A nanobody against an HxlR family transcriptional regulator

The starting design is a 112-residue nanobody that lays CDR2 against the C-terminal helices of an HxlR family transcriptional regulator from Bacteroidota, while CDR3 reaches a region nearer the target's N-terminus. Nothing here was measured: structures and effects on binding are all predictions.

Target: MEPHRSFCPVNLMVEVVGDKWSLLVLRDMIFYNRRHFNELLRLSEEKIASNILRDRLAMLEKEGMVTKAKAPEETHKQKVTYSLTEKSIDLLPIIMEIIAWSAKYEPVDRERYKTALDLRASGPEGLAAFRRKLLHEHVDVNKA

Starting nanobody: EVQLVESGGGLVQAGGSLRLSCVASGISIKNSNLAWYRQPPGNERDWVATILYDFTSYADSVKGRFTVSRDNAKNTLYLQMNSLEPEDTATYYCWDETNQIWGQGTLVTVSS

Predicted starting complex, target first:
């Protein structure tokens, strides 16, 4: 484990998701339920390179943001499924504030991304319901 | 073979209702980010509604009149359309954003 640059709470978060890719990988898992390497690679809107995606998923696993499991379905290749953790799901309120900031200051395509804006507008009860569903689908099914 | 097949379109009088279905085969739509789009005659395809897990979102033009839902047991996405207006006339398409798969479309015609 690499030493932290500082123990400032802002720096600690930046060391996990402060690069250009890690938060977007988590976005795709949260909002598009993309849970396999090939989906995350091929369907990346920002066109992530395969070596970067591999490195980011490995770092996110090391940081406890995702887990992976193998499902032996094919004889020649096992299909690895990535799951969010409670740690990464707890980024949801932070992502909502990023959306608000971007909607205020940056050229958001409001029509295309209206679902994300509407989720934020749903308030604490709506976000809590969405969080519970993510925990159920990514965390609770893995505890059996 | 993976496909999405819409049904339930047809001719309806203004003020009427229709329920569209989109049945998925070869893939599960559970937890997918799913949407309905529509293409009015001679126009581009417009977003109508999205369902993401249990969260739903609607275009302003249909909010309060249309309801999107999903039945996981039937692997089916639905669009309940009430208080239909002639401006709702379009081919309606099912879209799986998670897997980026389009359905073939079902035509809805609303007469005045």
């Amino acid at each position: 484990m690499e030493p932290h640059r500082s123990f400032c709470p802002v720096n600690l978060m930046v060391e996990v998701v402060g690069d250009k890719w890690s938060l977007l990988v988590l976005r795709d898992m949260i909002f598009y339920n993309r849970r396999h390497f090939n989906e995350l690679l091929r369907l990346s809107e920002e066109k992530i390179a395969s070596n970067i995606l591999r490195d980011r998923l490995a770092m996110l696993e090391k940081e406890g943001m995702v887990t992976k499991a193998k499902a032996p379905e094919e004889t020649h290749k096992q299909k690895v499924t990535y799951s969010l953790t409670e740690k990464s799901i707890d980024l949801l309120p932070i992502i909502m504030e990023i959306i608000a900031w971007s909607a205020k200051y940056e050229p958001v395509d409001r029509e295309r991304y209206k679902t994300a804006l509407d989720l934020r507008a749903s308030g604490p009860e709506g976000l809590a319901a969405f969080r519970r569903k993510l925990l159920h689908e990514h965390v609770d099914v893995n505890k059996a | 073979e993976v496909q999405l097949v819409e049904s339930g379109g047809g001719l309806v009088q203004a003020g009427g209702s229709l329920r569209l279905s989109c049945v998925a085969s070869g893939i599960s739509i559970k937890n997918s980010n799913l949407a309905w789009y529509r293409q009015p005659p001679g126009n581009e395809r417009d977003w109508v509604a999205t369902i993401l897990y249990d969260f739903t979102s609607y275009a302003d033009s249909v909010k309060g009149r249309f309801t999107v839902s999903r039945d996981n047991a039937k692997n089916t996405l639905y669009l309940q359309m009430n208080s239909l207006e002639p401006e709702d006339t379009a081919t309606y398409y099912c879209w799986d954003e998670t897997n980026q798969i389009w359905g073939q479309g079902t035509l809805v015609t609303v007469s005045s």

Numbering is sequential along each chain, with no antibody scheme. In CDR2, L52 and Y53 lie against target F130, while T50, F55 and S57 cover the patch formed by target T115, D118 and L119. CDR1 hydrogen bonds to target E137 through N31, and CDR3 runs along target Y32, R34 and L43. Each design is compared with the parent sequence, the best one up to that point.

F55->Y, in CDR2, is predicted to diminish binding sharply. Tyrosine keeps the packing on target T115, D118 and L119 and even adds hydrogen bonds to the backbone of the last two. The contacts don't account for the loss, though burying a hydroxyl may cost more than those bonds return.

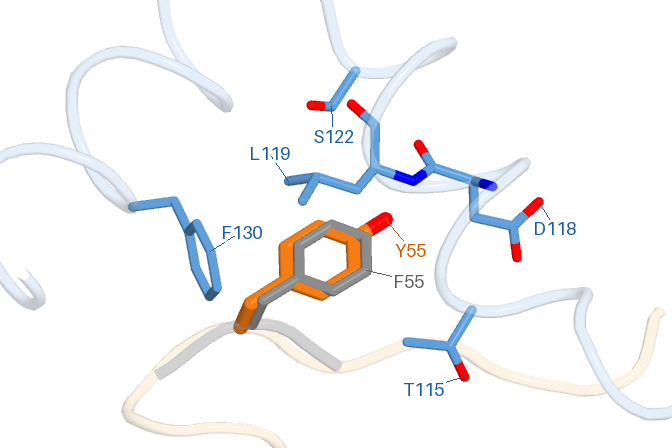
F55->Y beside target T115, D118 and L119, with the old side chain gray, the new one orange and target residues blue. Each close-up shows one of several predicted models, with close polar atoms joined by dashes; the text counts only contacts that most of the models share.

With S57->D, also in CDR2, predicted affinity decreases steeply. Serine hydrogen bonds to target D118, whereas aspartate puts a like charge beside it. A salt bridge to target K114 forms, but binder Y58 loses its backbone hydrogen bond to that lysine, and the exchange looks a poor one.

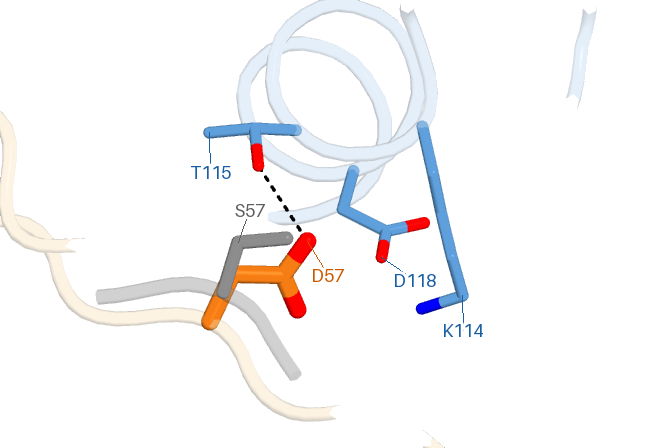
S57->D with target K114, T115 and D118.

T98->S, in CDR3, makes the modelled interaction stronger and enters the parent sequence. Both residues pack on target Y32 and hydrogen bond to its backbone and to R34. Only a methyl group goes, and the unchanged contacts leave the gain unexplained.

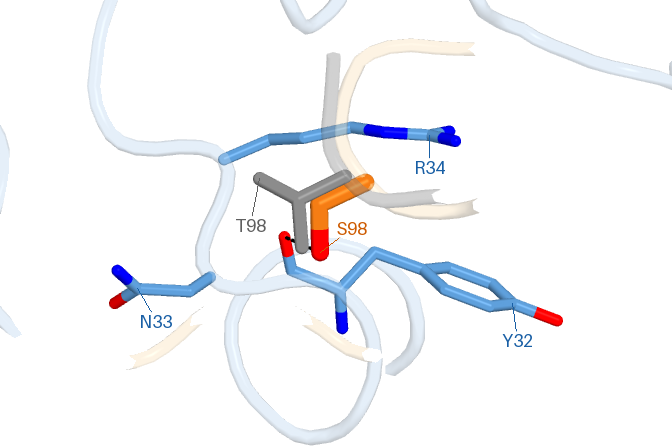
T98->S with target Y32, N33 and R34.

Predicted affinity decreases greatly with F55->P. The model finds no reliable placement for this nanobody, so there are no new contacts to read. Proline removes the ring that covers target T115, D118 and L119, and may also distort CDR2.

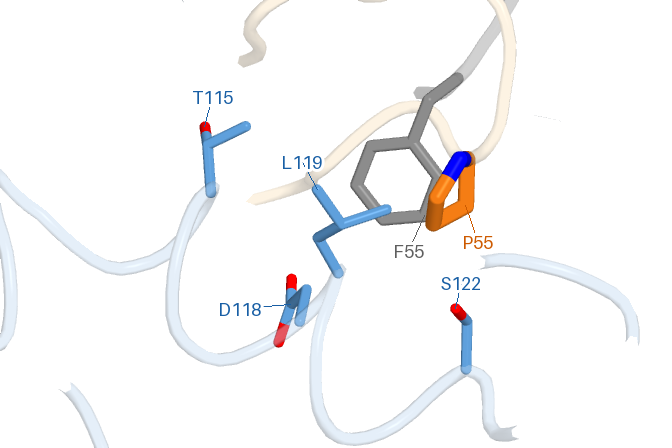
F55->P laid onto the parent's pose, near target T115, D118 and L119.

S57->H leaves the modelled interaction much weaker. Histidine still hydrogen bonds to target D118, but binder T50 and Y58 lose their hydrogen bonds to target T115 and K114. I suspect the larger side chain displaces its neighbours.

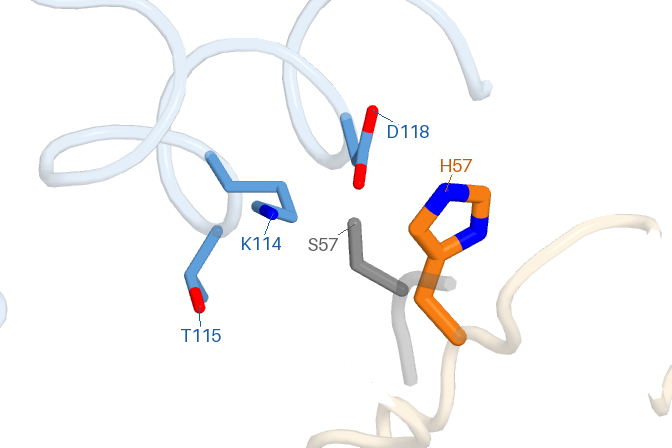
S57->H with target K114, T115 and D118.

For S57->F, the prediction is a large decrease in affinity. The hydrogen bond to target D118 disappears and the new ring takes over the T115, D118 and L119 patch, while binder F55 shifts to target A129 and F130. The two rings seem to compete for one surface.

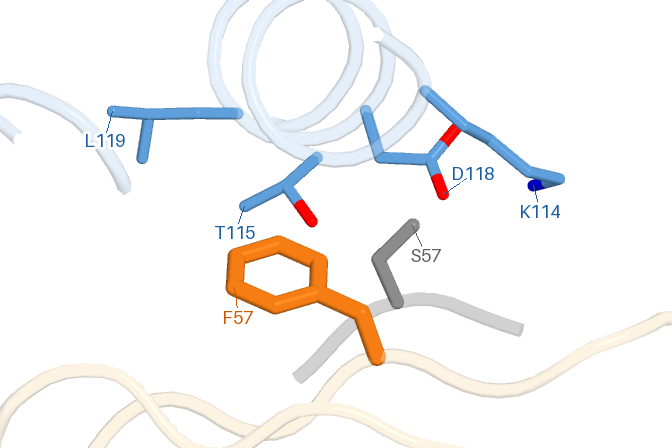
S57->F with target T115, D118 and L119.

Y53->F/N99->R/Q100->R is predicted to boost binding, and all three mutations carry forward. In CDR2, F53 packs on target F130, K133 and L134 as tyrosine does. In CDR3, R99 only grazes the target, while R100 keeps glutamine's contact with target L43 and adds a hydrogen bond to its backbone and a salt bridge to E45, despite nearby R34. That charge pair is an attractive explanation, but the three effects can't be separated.

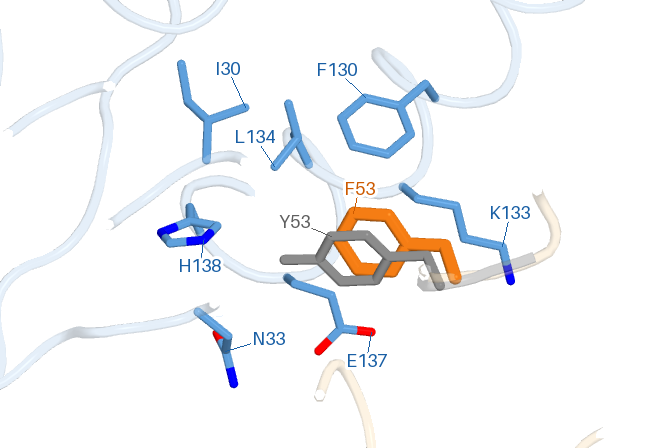
Y53->F with target F130, K133, L134 and E137.

The modelled interaction gets far weaker with S57->Y. Tyrosine packs on target T115 and D118 without serine's hydrogen bond, and binder F55 again slides toward target A129 and F130. Every replacement so far is larger than serine, which suggests limited room here.

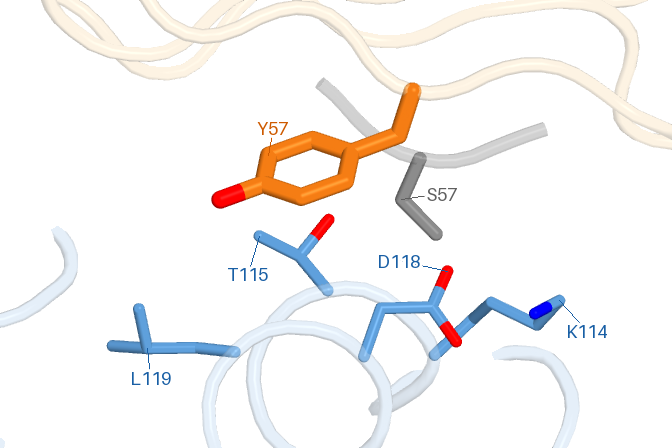
S57->Y with target T115, D118 and L119.

F53->D/F55->Y/R99->K is predicted to diminish binding severely, and no dependable pose emerges. F55->Y is already costly alone, and aspartate is an unlikely substitute for a ring lying on target F130 and L134. The lysine's share is unknown.

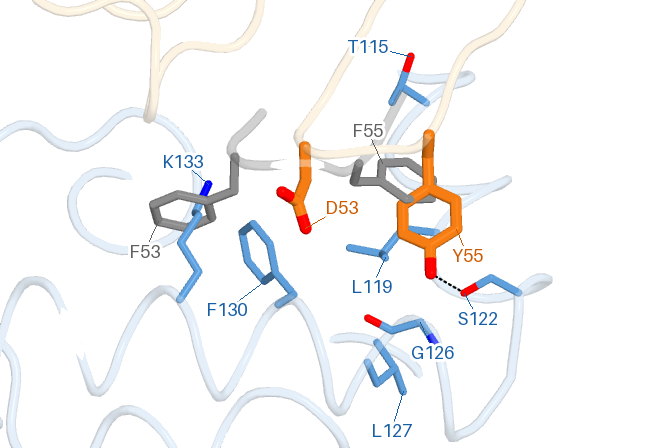
F55->Y and F53->D with target T115, L119, F130 and K133.

With E97->P, in CDR3, predicted affinity decreases a great deal. Proline preserves the packing on target Y32 and the backbone hydrogen bond to R34, although binder L52 loses touch with target F31. The local contacts explain little, and proline may be straining the loop.

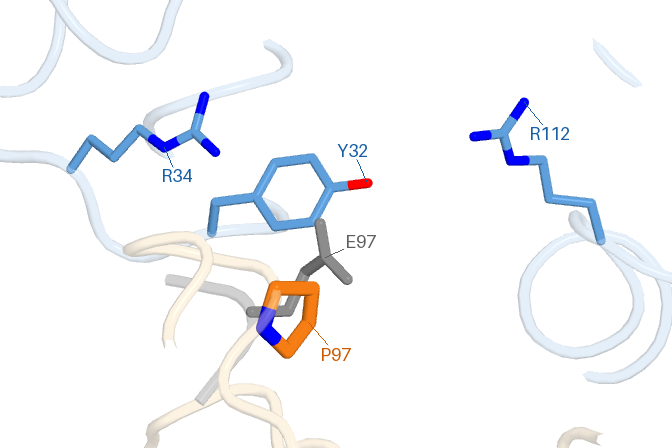
E97->P with target Y32, R34 and R112.

F53->Y/S98->T/R99->N makes the modelled interaction weaker. Y53 adds hydrogen bonds to target N33 and H138, T98 packs on target Y32, and N99 remains peripheral, so the contacts alone would suggest a gain. This is the starting sequence with just Q100->R, so that arginine by itself doesn't match the parent sequence.

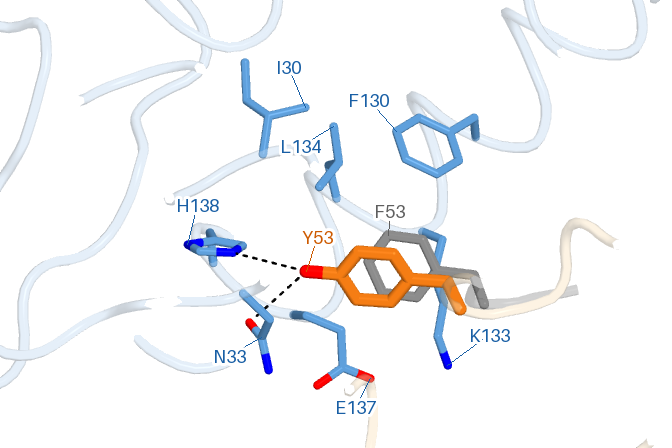
F53->Y with target N33, F130, L134 and H138.

T50->Y, in CDR2, brings a large decrease in predicted affinity. Threonine both packs on target T115 and hydrogen bonds to it, while tyrosine only packs. The ring is probably too long for that close polar pairing.

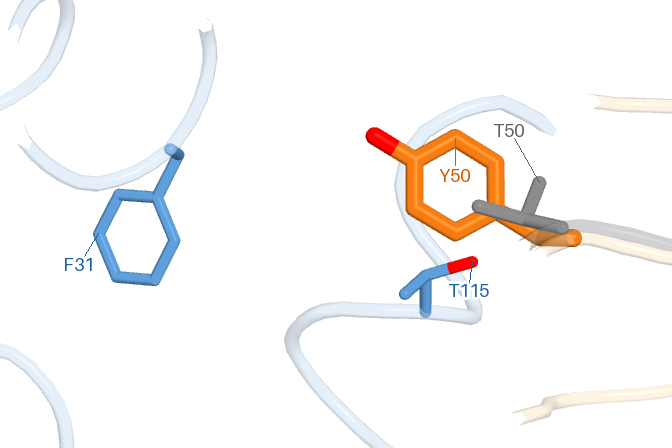
T50->Y with target F31 and T115.

E97->Y leaves predicted affinity essentially unchanged, and the parent sequence stays. Tyrosine makes the same contacts with target Y32 and R34, though binder R100 loses its hydrogen bond to target L43. Position 97 apparently doesn't need its negative charge.

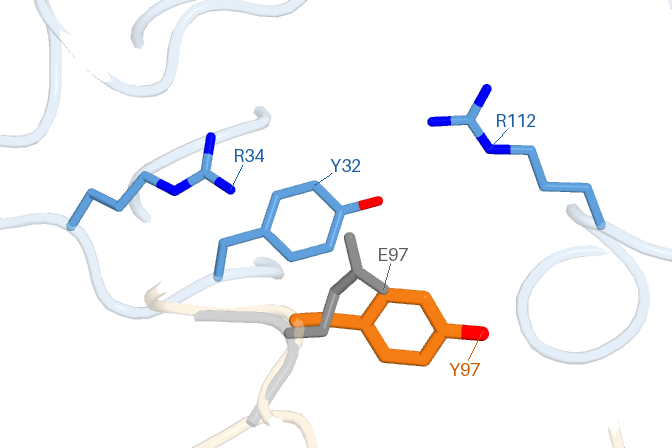
E97->Y with target Y32, R34 and R112.

The modelled interaction gets much weaker with S98->T/R99->G/R100->Q. Q100 still touches target L43 but gives up the hydrogen bond to it and the salt bridge to E45. T98 adds packing on target Y32 and N33, and G99 makes little contact. The lost charge pair, the restored methyl and a more flexible loop could all contribute.

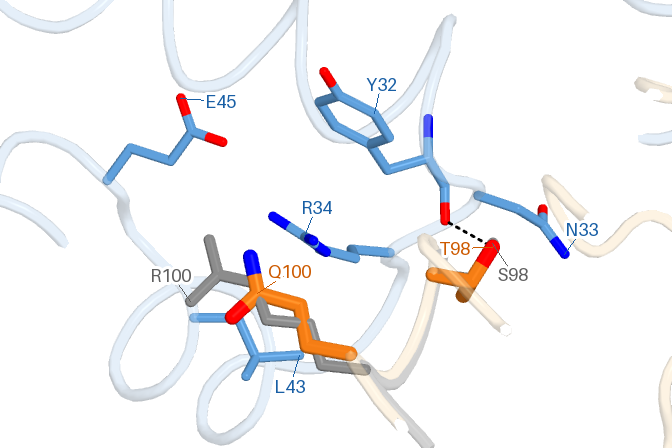
S98->T and R100->Q with target Y32, R34, L43 and E45.

N31->Y/F55->L/E97->D is predicted to diminish binding. Y31 keeps the hydrogen bond to target E137, L55 covers the same residues as phenylalanine, and D97 gains a salt bridge to target R112. However, binder S57 loses its packing on target D118 and Y58 its bond to K114. CDR2 may sit less snugly, but no single mutation can be blamed.

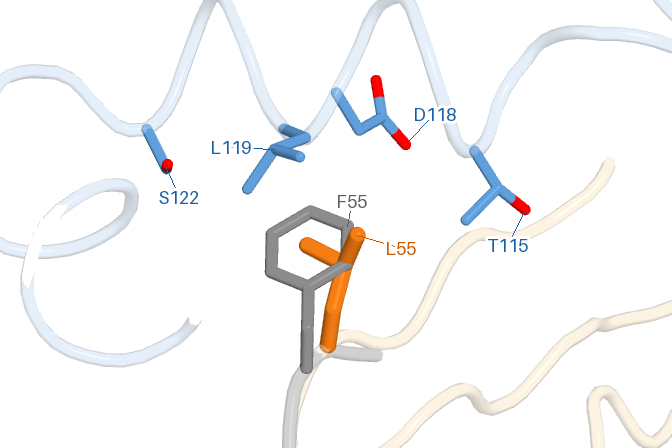
F55->L with target T115, D118 and L119.

Predicted affinity decreases with N31->K, in CDR1. The hydrogen bond to target E137 becomes a salt bridge, but the lysine also comes close to target R35. With opposite charges near each other on the target, a neutral amide may be the better compromise.

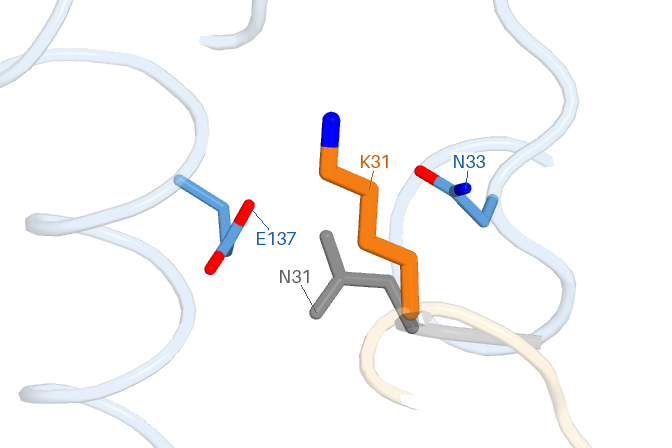
N31->K with target N33 and E137.

S32->H, in CDR1, is predicted to boost binding and joins the parent sequence. Serine scarcely reaches target N33, whereas histidine packs against it. In CDR3, S98 regains its packing on target Y32, and R99 now hydrogen bonds to the backbone of target Y32 and N33. The ring may help settle both loops around this stretch.

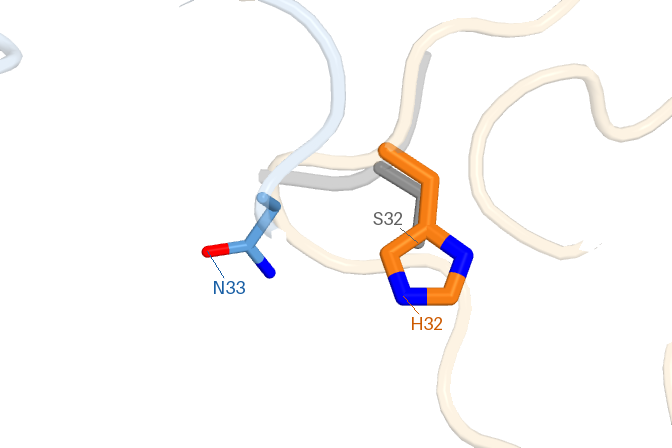
S32->H with target N33.

N31->D/Y58->R/R99->F makes the modelled interaction far weaker. D31 trades its hydrogen bond to target E137 for a like-charge approach, while R58 keeps the backbone bond to target K114. F99 merely packs on target E39, giving up arginine's salt bridge to it and the bonds to target Y32 and N33. Positions 31 and 99 are both plausible causes.

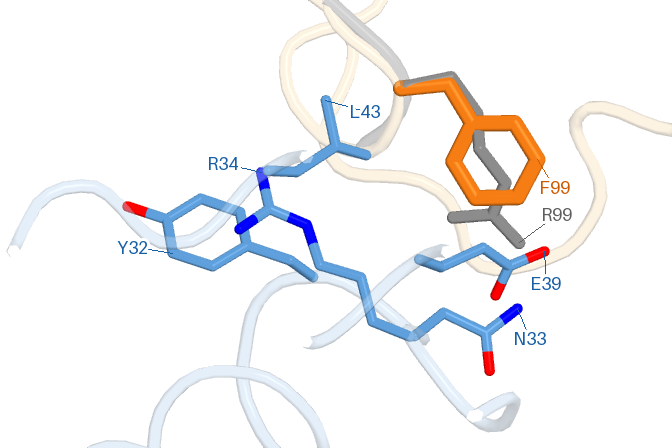
R99->F with target Y32, N33, R34 and E39.

The best design overall carries S32->H/Y53->F/T98->S/N99->R/Q100->R. Its predicted affinity is far above that of the start, and its interface is modelled with confidence.

Final nanobody: EVQLVESGGGLVQAGGSLRLSCVASGISIKNHNLAWYRQPPGNERDWVATILFDFTSYADSVKGRFTVSRDNAKNTLYLQMNSLEPEDTATYYCWDESRRIWGQGTLVTVSS

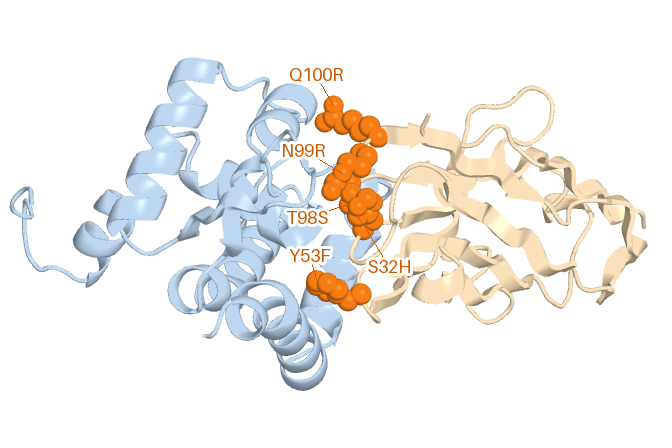
The final complex, with the target pale blue, the nanobody pale orange and side chains that differ from the start as orange spheres.

Against this target, the predictions favor a CDR2 that pairs nonpolar packing with small hydroxyl side chains. That means L52 and F53 on the surface around target F130, F55 over target T115, D118 and L119, and T50 and S57 hydrogen bonding to target T115 and D118. In CDR1 they favor a neutral N31 facing target E137 and H32 against target N33. In CDR3 they favor a small S98 along target Y32 and R34, followed by R99 and R100 reaching target E39 and E45, although neither the arginines nor F53 were tested singly against their parent sequence. Position 97 accepts glutamate or tyrosine. The models argue against bulk at 50 and 57, acids facing target D118 or E137, lysine at 31, tyrosine at 55, and proline at 55 or 97. An added hydrogen bond or salt bridge is not, by itself, enough to raise predicted affinity.